# Substitutions in a minibinder against a RES domain-containing protein

The binder covered a mixed surface of helix, strand and loop on a RES domain-containing protein from Bacteroidota, where nonpolar side chains lay among positively charged ones. All structures and binding outcomes described here were predicted by computer, not measured.

Target sequence: MEVFRLSKKQFARDLSGRGAELAGGRWNSKGVPVLYTAQSRALCTAELAVHLPLQIVPKDYQLITITIPDDTPFFQPKRLPRDWNSLPHSDSTQKIGDQFITKNQFLMMKVPSVVVQGDFNYVINPFHSLFSNVKIKKVESYRFDKRFFIK

Starting minibinder, 74 residues: GFLKELKEIYDFHGAVIKDQLEDMLDALDENGGEMSLEQKAELITKTLEMVREELISAREMFQMALKKEIAAQQ

Predicted complex (target, then binder):
Amino acid sequence: MEVFRLSKKQFARDLSGRGAELAGGRWNSKGVPVLYTAQSRALCTAELAVHLPLQIVPKDYQLITITIPDDTPFFQPKRLPRDWNSLPHSDSTQKIGDQFITKNQFLMMKVPSVVVQGDFNYVINPFHSLFSNVKIKKVESYRFDKRFFIK
Amino acid sequence: GFLKELKEIYDFHGAVIKDQLEDMLDALDENGGEMSLEQKAELITKTLEMVREELISAREMFQMALKKEIAAQQ
Repeated sequence: MEVFRLSKKQFARDLSGRGAELAGGRWNSKGVPVLYTAQSRALCTAELAVHLPLQIVPKDYQLITITIPDDTPFFQPKRLPRDWNSLPHSDSTQKIGDQFITKNQFLMMKVPSVVVQGDFNYVINPFHSLFSNVKIKKVESYRFDKRFFIK
Repeated sequence: GFLKELKEIYDFHGAVIKDQLEDMLDALDENGGEMSLEQKAELITKTLEMVREELISAREMFQMALKKEIAAQQ
């Protein structure tokens, strides 16, 4: 299967989860390394577009295409906290991601996107024994259609 | 070590903030002629909010690194 990331060039080949460790995210507390990926290039673009202020067209972004074996088991939370999709995010979803890392039973966790209903992100555990099967397939400069970002 | 952790926190959050401010300035330079004053103010305000959030995150990571080092010396 293929999953995707957008990042600035200096971080494009870093699969360590260090960026999420330093910043925290919806599904990880600060101090917990995870690698966020999206199921499609379009989901990556939509998620970036809602994060940036209007009138900023992103530039100097790399699209990272990552391959994972198709039969890789994944964790999918059966129930989500009531506030799983809150803005800003709460610690309730961070606890789920932190436990996913601590338990270390699965390579990846499949979670719903807050931005695009019905689409999924894959949160990858860099400490899992199967992480050696997570491969960068391609890193490429990525052009965005300005209409996503300029009114 | 501890100093290495501090440098990594600095390098990461510093780069993020630098990119945020550069993106704002580039947008104003390239698109500013087509933006209303209200649009310019919103861009600047939202960018500065993102910078503030990033500084708070950096402070939290520095505090976590310090707490970890203090515990390791005990």

The binder's first helix ran from a helical patch of the target (Phe11, Arg18, Gly19 and Leu22), past the target's strand residue Lys8, to a target loop carrying Pro53, Gln55, Ile56 and Lys59. The second helix returned from that loop toward target Lys30. Each variant was made from, and compared with, the best design so far, called the working design.

## Contacts around target Leu22 and Lys30

The first variant changed alanine 58 to methionine and methionine 61 to glutamine in the second helix. Binder Ala58 had no steady contact, while Met61 rested against target Leu22 and Lys30. Predicted affinity diminished. No reliable pose emerged, so the effects of added bulk and added polarity could not be separated.

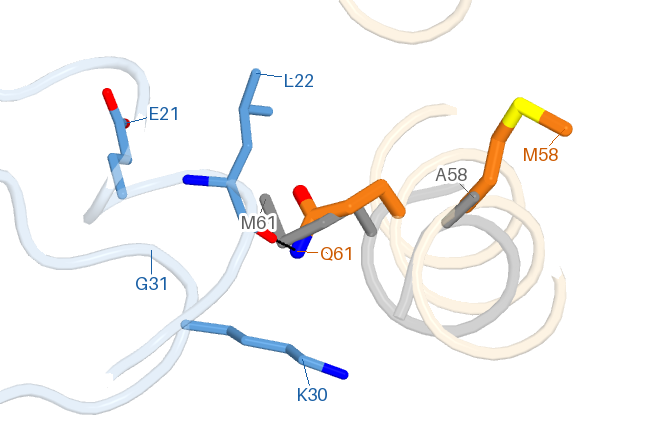
Methionine 61 to glutamine and alanine 58 to methionine near target Leu22 and Lys30, with old side chains gray, new ones orange and target residues blue. Throughout, dashed lines are the polar contacts of just the one model drawn; the text follows the consensus of the predictions, so the two can differ.

Glutamate 5 to aspartate, which shortened a first-helix side chain salt-bridged to target Arg18, was paired with methionine 61 to phenylalanine. The variant was predicted to be a worse binder than the working design. Its placement was uncertain; either the acid's shorter reach or the rigid ring may have been responsible.

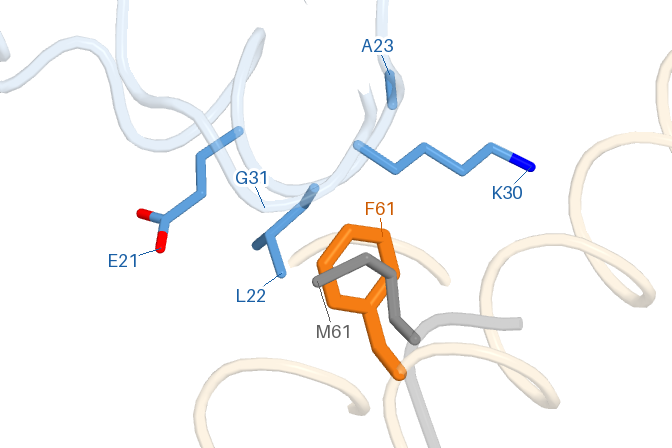
Methionine 61 to phenylalanine beside target Leu22, Lys30 and Gly31.

Phenylalanine 12 to histidine accompanied methionine 61 to aspartate. Binder Phe12, in the first helix, had nestled against target Phe11, Gly19, Leu22 and Ala23. Together the substitutions produced a large loss in computed binding. The complex could not be modelled confidently, but both put polar groups at formerly nonpolar contacts, a plausible cost.

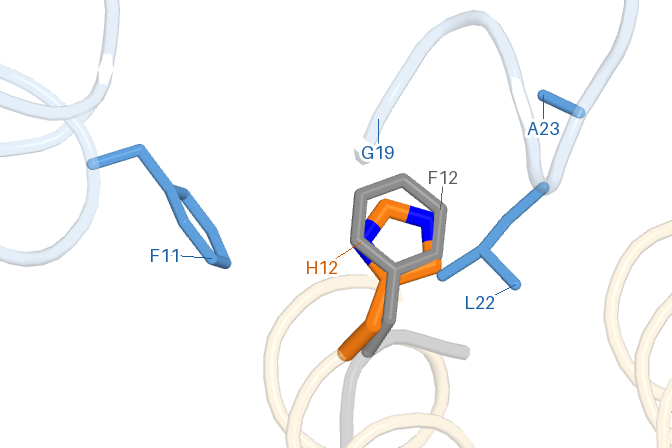
Phenylalanine 12 to histidine among target Phe11, Gly19, Leu22 and Ala23.

Phenylalanine 12 to leucine was then made alone at the same patch. Predicted affinity fell below that of the working design. Although no dependable pose resulted, the loss suggested that nonpolar character was insufficient without the ring's size or flat shape.

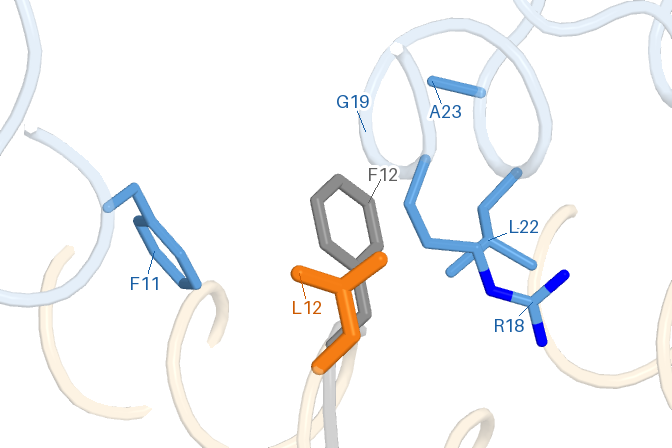
Phenylalanine 12 to leucine near target Phe11, Gly19 and Leu22.

## The first helix at target Lys8 and Gln55

Aspartate 19 to asparagine was combined with asparagine 31 to arginine. Binder Asp19 had leaned on target Lys8, and binder Asn31 had hydrogen-bonded to the backbone of target Gln55. This variant was a better predicted binder and became the working design. Asn19 kept the Lys8 contact, while Arg31 hydrogen-bonded to Gln55 and reached target Ile150. Arginine's length may have helped, although neither substitution was tested alone.

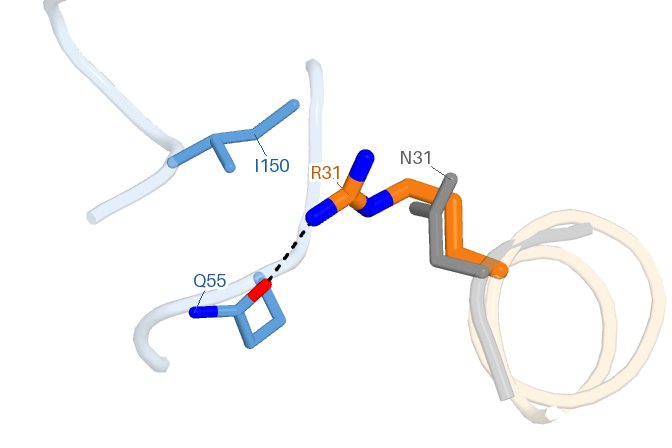
Asparagine 31 to arginine with target Gln55 and Ile150.

## The helical patch and the loop at target Lys30

Phenylalanine 12 to histidine recurred at the helical patch, now with serine 57 to glutamate. Binder Ser57, in the second helix, had only grazed target Leu22, Ala23 and Lys30. The pair produced a large loss in predicted binding and left the pose unresolved. Histidine 12 was common to this and the earlier large loss, which cast suspicion on it without clearing the glutamate.

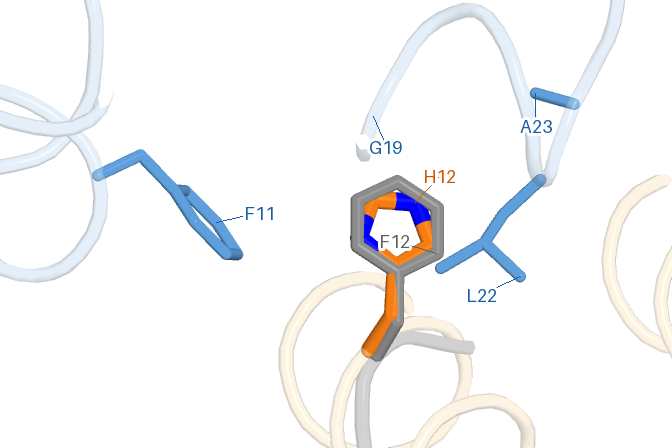
Phenylalanine 12 to histidine beside target Phe11, Leu22 and Ala23.

Phenylalanine 12 to lysine, alone, put a flexible, charged side chain in place of the same ring. Modelled affinity diminished. Lys12 still touched target Phe11 and Leu22 but not Gly19 or Ala23, suggesting that its slender hydrocarbon stem replaced the ring only in part.

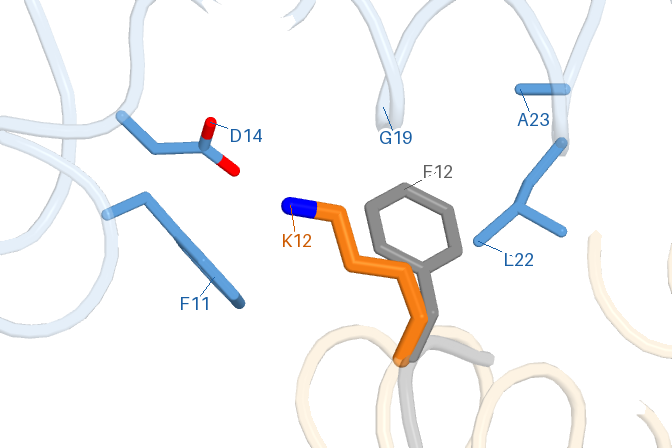
Phenylalanine 12 to lysine near target Phe11, Asp14 and Leu22.

Lysine 46 to leucine and methionine 64 to tryptophan altered second-helix residues that touched target Pro53 and Lys30, respectively. The variant was predicted to be a worse binder. Leu46 stayed on Pro53, but Trp64 lay against target Gly31 instead of Lys30. Binder Glu5 also lost its salt bridge to target Arg18, and binder Met50 a contact with target His51. The bulky indole may have shifted the binder.

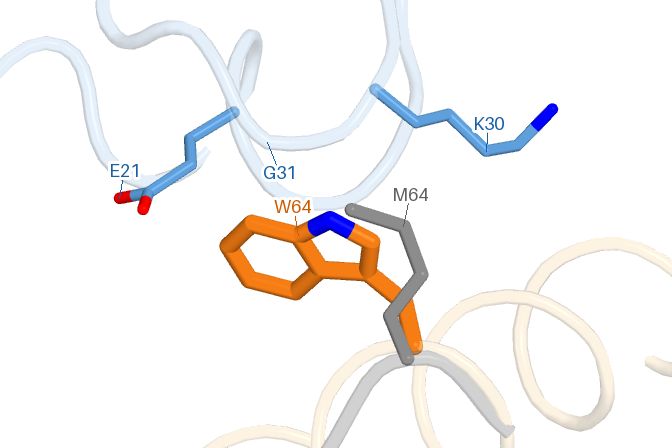
Methionine 64 to tryptophan with target Glu21, Lys30 and Gly31.

Histidine 13 to glutamate came with serine 57 to phenylalanine. Binder His13 had lain against target Leu22 and hydrogen-bonded to its backbone, whereas Ser57 made only glancing contact. The substitutions produced a large loss in computed binding. With no trustworthy pose, a lost hydrogen bond and crowding by the new ring both remained possible causes.

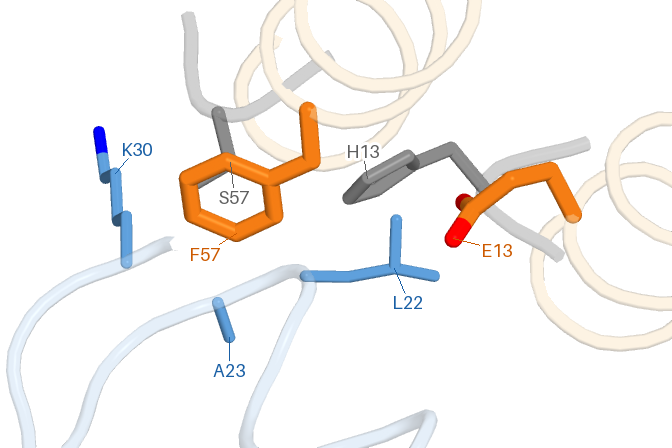
Serine 57 to phenylalanine and histidine 13 to glutamate near target Leu22, Ala23 and Lys30.

## The second helix from target Pro53 to Lys30

Lysine 46 to isoleucine replaced a side chain resting on target Pro53. Predicted affinity was about the same, and the substitution was not carried forward. Ile46 kept the proline contact, although binder Met50 lost touch with target His51. Packing there apparently depended on hydrocarbon more than on charge.

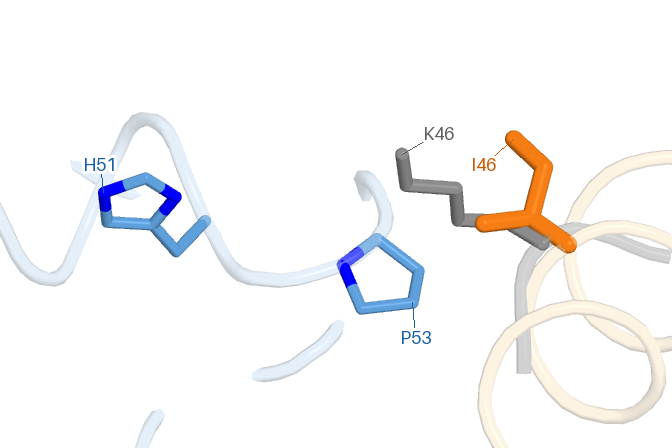
Lysine 46 to isoleucine beside target His51 and Pro53.

Leucine 43 to glutamate changed a residue seated against target Pro53 and Ile56. The variant was a far worse predicted binder than the working design. It could not be placed reliably, perhaps because a carboxylate gives up its surrounding water for little return on a nonpolar surface.

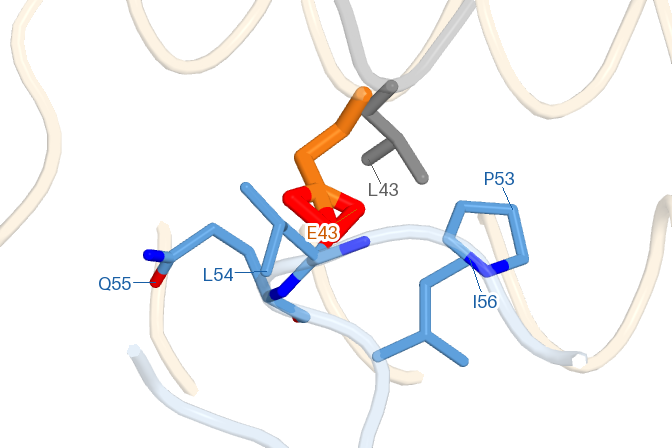
Leucine 43 to glutamate near target Pro53, Gln55 and Ile56.

Methionine 61 to asparagine was made alone at the contact with target Leu22 and Lys30. It produced a gain in predicted binding and entered the working design. Asn61 still touched Leu22 and hydrogen-bonded to both its backbone and Lys30. Binder Ser57 gained a hydrogen bond to Lys30 and binder Ala15 met target Phe11, while binder His13 and Leu43 lost their contacts with target Leu22 and Pro53, respectively. The short, neutral amide probably suited these polar partners. Glutamine and aspartate differ from it in length and charge, but had been tried only alongside other substitutions.

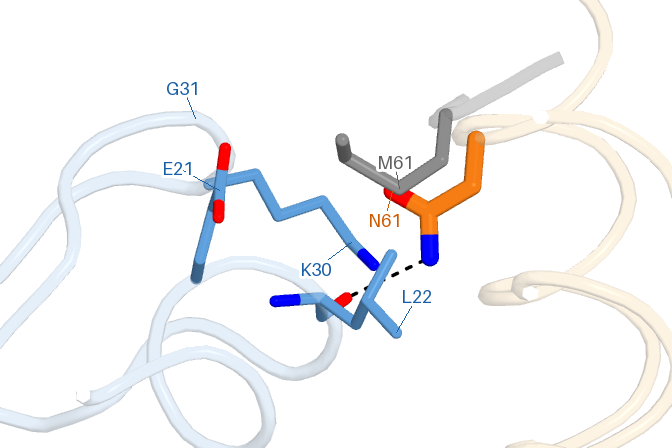
Methionine 61 to asparagine with target Leu22, Lys30 and Gly31.

## Along the first helix

Phenylalanine 12 to glutamine, at the helical patch, was paired with serine 57 to glutamate, which replaced a residue now hydrogen-bonded to target Lys30. Predicted affinity dropped sharply. No credible pose was obtained, and removal of the ring, the hydroxyl or both could have accounted for the drop.

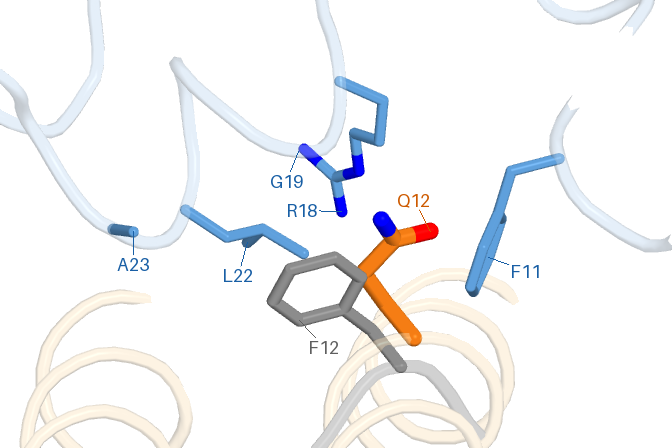
Phenylalanine 12 to glutamine among target Phe11, Arg18 and Leu22.

Aspartate 23 to asparagine and alanine 27 to glycine changed residues that touched target Ile56; Asp23 also formed a salt bridge with target Lys8. The variant was a worse binder in the prediction. Asn23 kept Ile56 but lost the bridge, and Gly27 merely brushed target Gln55. Binder Asn19 gained a hydrogen bond to Lys8, while binder Phe12 parted from target Phe11. The missing charge or glycine's tendency to loosen helices may have contributed.

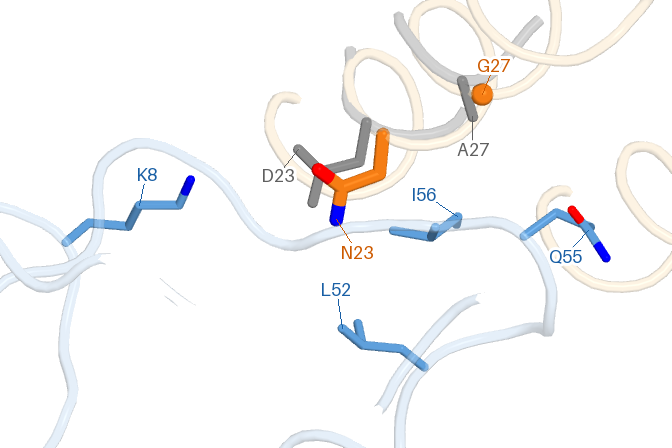
Aspartate 23 to asparagine and alanine 27 to glycine near target Lys8, Gln55 and Ile56.

Leucine 3 to glutamate and glycine 14 to lysine altered positions with no stable target contact. They produced a gain in computed binding, and both joined the working design. Neither new residue engaged the target, and binder Phe12 and Ala15 lost contact with target Ala23 and Phe11, respectively. The contacts did not explain the gain; a steadier helix was one possibility.

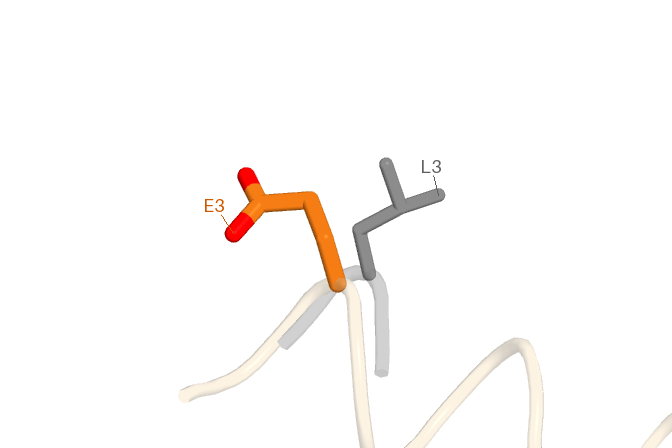
Leucine 3 to glutamate, with no target residue near enough to be drawn.

Phenylalanine 12 to aspartate replaced the ring lying on target Phe11, Gly19 and Leu22. Predicted affinity was greatly diminished. Asp12 retained only Leu22 of these partners and formed a salt bridge with target Arg18. Binder Ser57 gained a hydrogen bond to the Leu22 backbone, and binder Glu60 a salt bridge with target Lys30. The added polar contacts apparently could not repay the lost nonpolar packing.

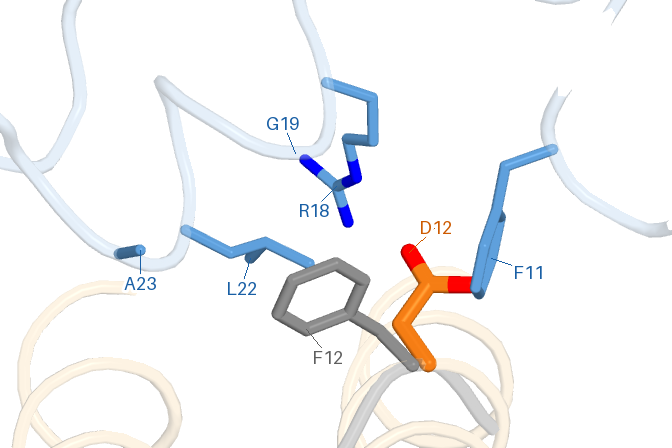
Phenylalanine 12 to aspartate with target Phe11, Arg18 and Leu22.

Asparagine 19 to tryptophan and aspartate 23 to leucine replaced the polar residues facing target Lys8. This variant was predicted to bind worse than the working design. Trp19 spread across target Lys8, Leu52 and Tyr61, while Leu23 kept the contact with target Ile56 but not the salt bridge. Binder Ala15 took over from Phe12 at target Phe11, and binder Met35 left target Gln55. Both variants lacking Asp23 had thus lost ground, consistent with a role for its charge.

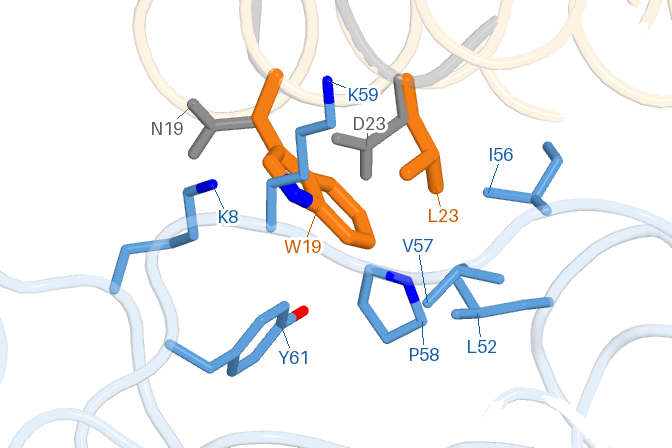
Asparagine 19 to tryptophan and aspartate 23 to leucine near target Lys8, Leu52, Ile56 and Tyr61.

Isoleucine 9 to phenylalanine enlarged a residue that had only skimmed target Arg18 and Leu22. It produced a large loss in predicted binding. Phe9 pressed against Leu22, and binder Glu5 lost its salt bridge to Arg18, suggesting that the ring disturbed the neighbouring fit.

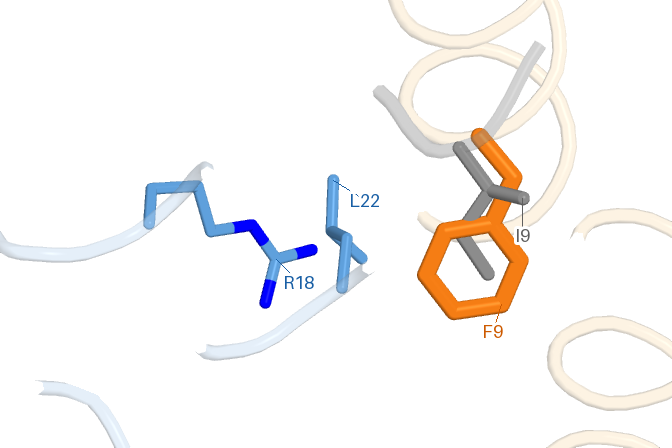
Isoleucine 9 to phenylalanine beside target Arg18 and Leu22.

## The whole interface

The best design carried leucine 3 to glutamate, glycine 14 to lysine, aspartate 19 to asparagine, asparagine 31 to arginine and methionine 61 to asparagine. Its predicted binding was far better than that of the start, and its interface was modelled with confidence.

Final sequence: GFEKELKEIYDFHKAVIKNQLEDMLDALDERGGEMSLEQKAELITKTLEMVREELISARENFQMALKKEIAAQQ

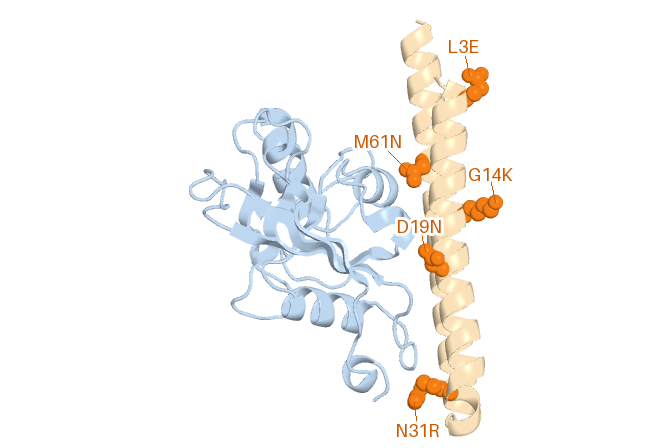
The final complex, with the target pale blue, the binder pale orange and side chains that differ from the start as orange spheres.

The predictions favored a binder with nonpolar anchors: Phe12 on target Phe11, Gly19 and Leu22, and Leu43 on target Ile56. Binder position 46 accepted either lysine or isoleucine against target Pro53. Near the anchors, they favored a short, neutral amide at binder position 61 to bond with the backbone of target Leu22. Paired substitutions gave less direct support for a small hydroxyl at 57, an acid at 23 facing target Lys8, Asn19 together with a long Arg31 reaching target Gln55 and Ile150, and Glu3 with Lys14 away from the interface. In the final model, binder Glu5 and Glu8 also paired with target Arg18, and binder Glu30 with target Lys59.

The predictions disfavored every tested replacement of binder Phe12, an acid at 43 and a phenyl ring at 9, as well as the combinations that put large aromatic side chains at 19, 57, 61 or 64. Overall, they favored keeping the existing packing and charge pairs over trading them for new contacts.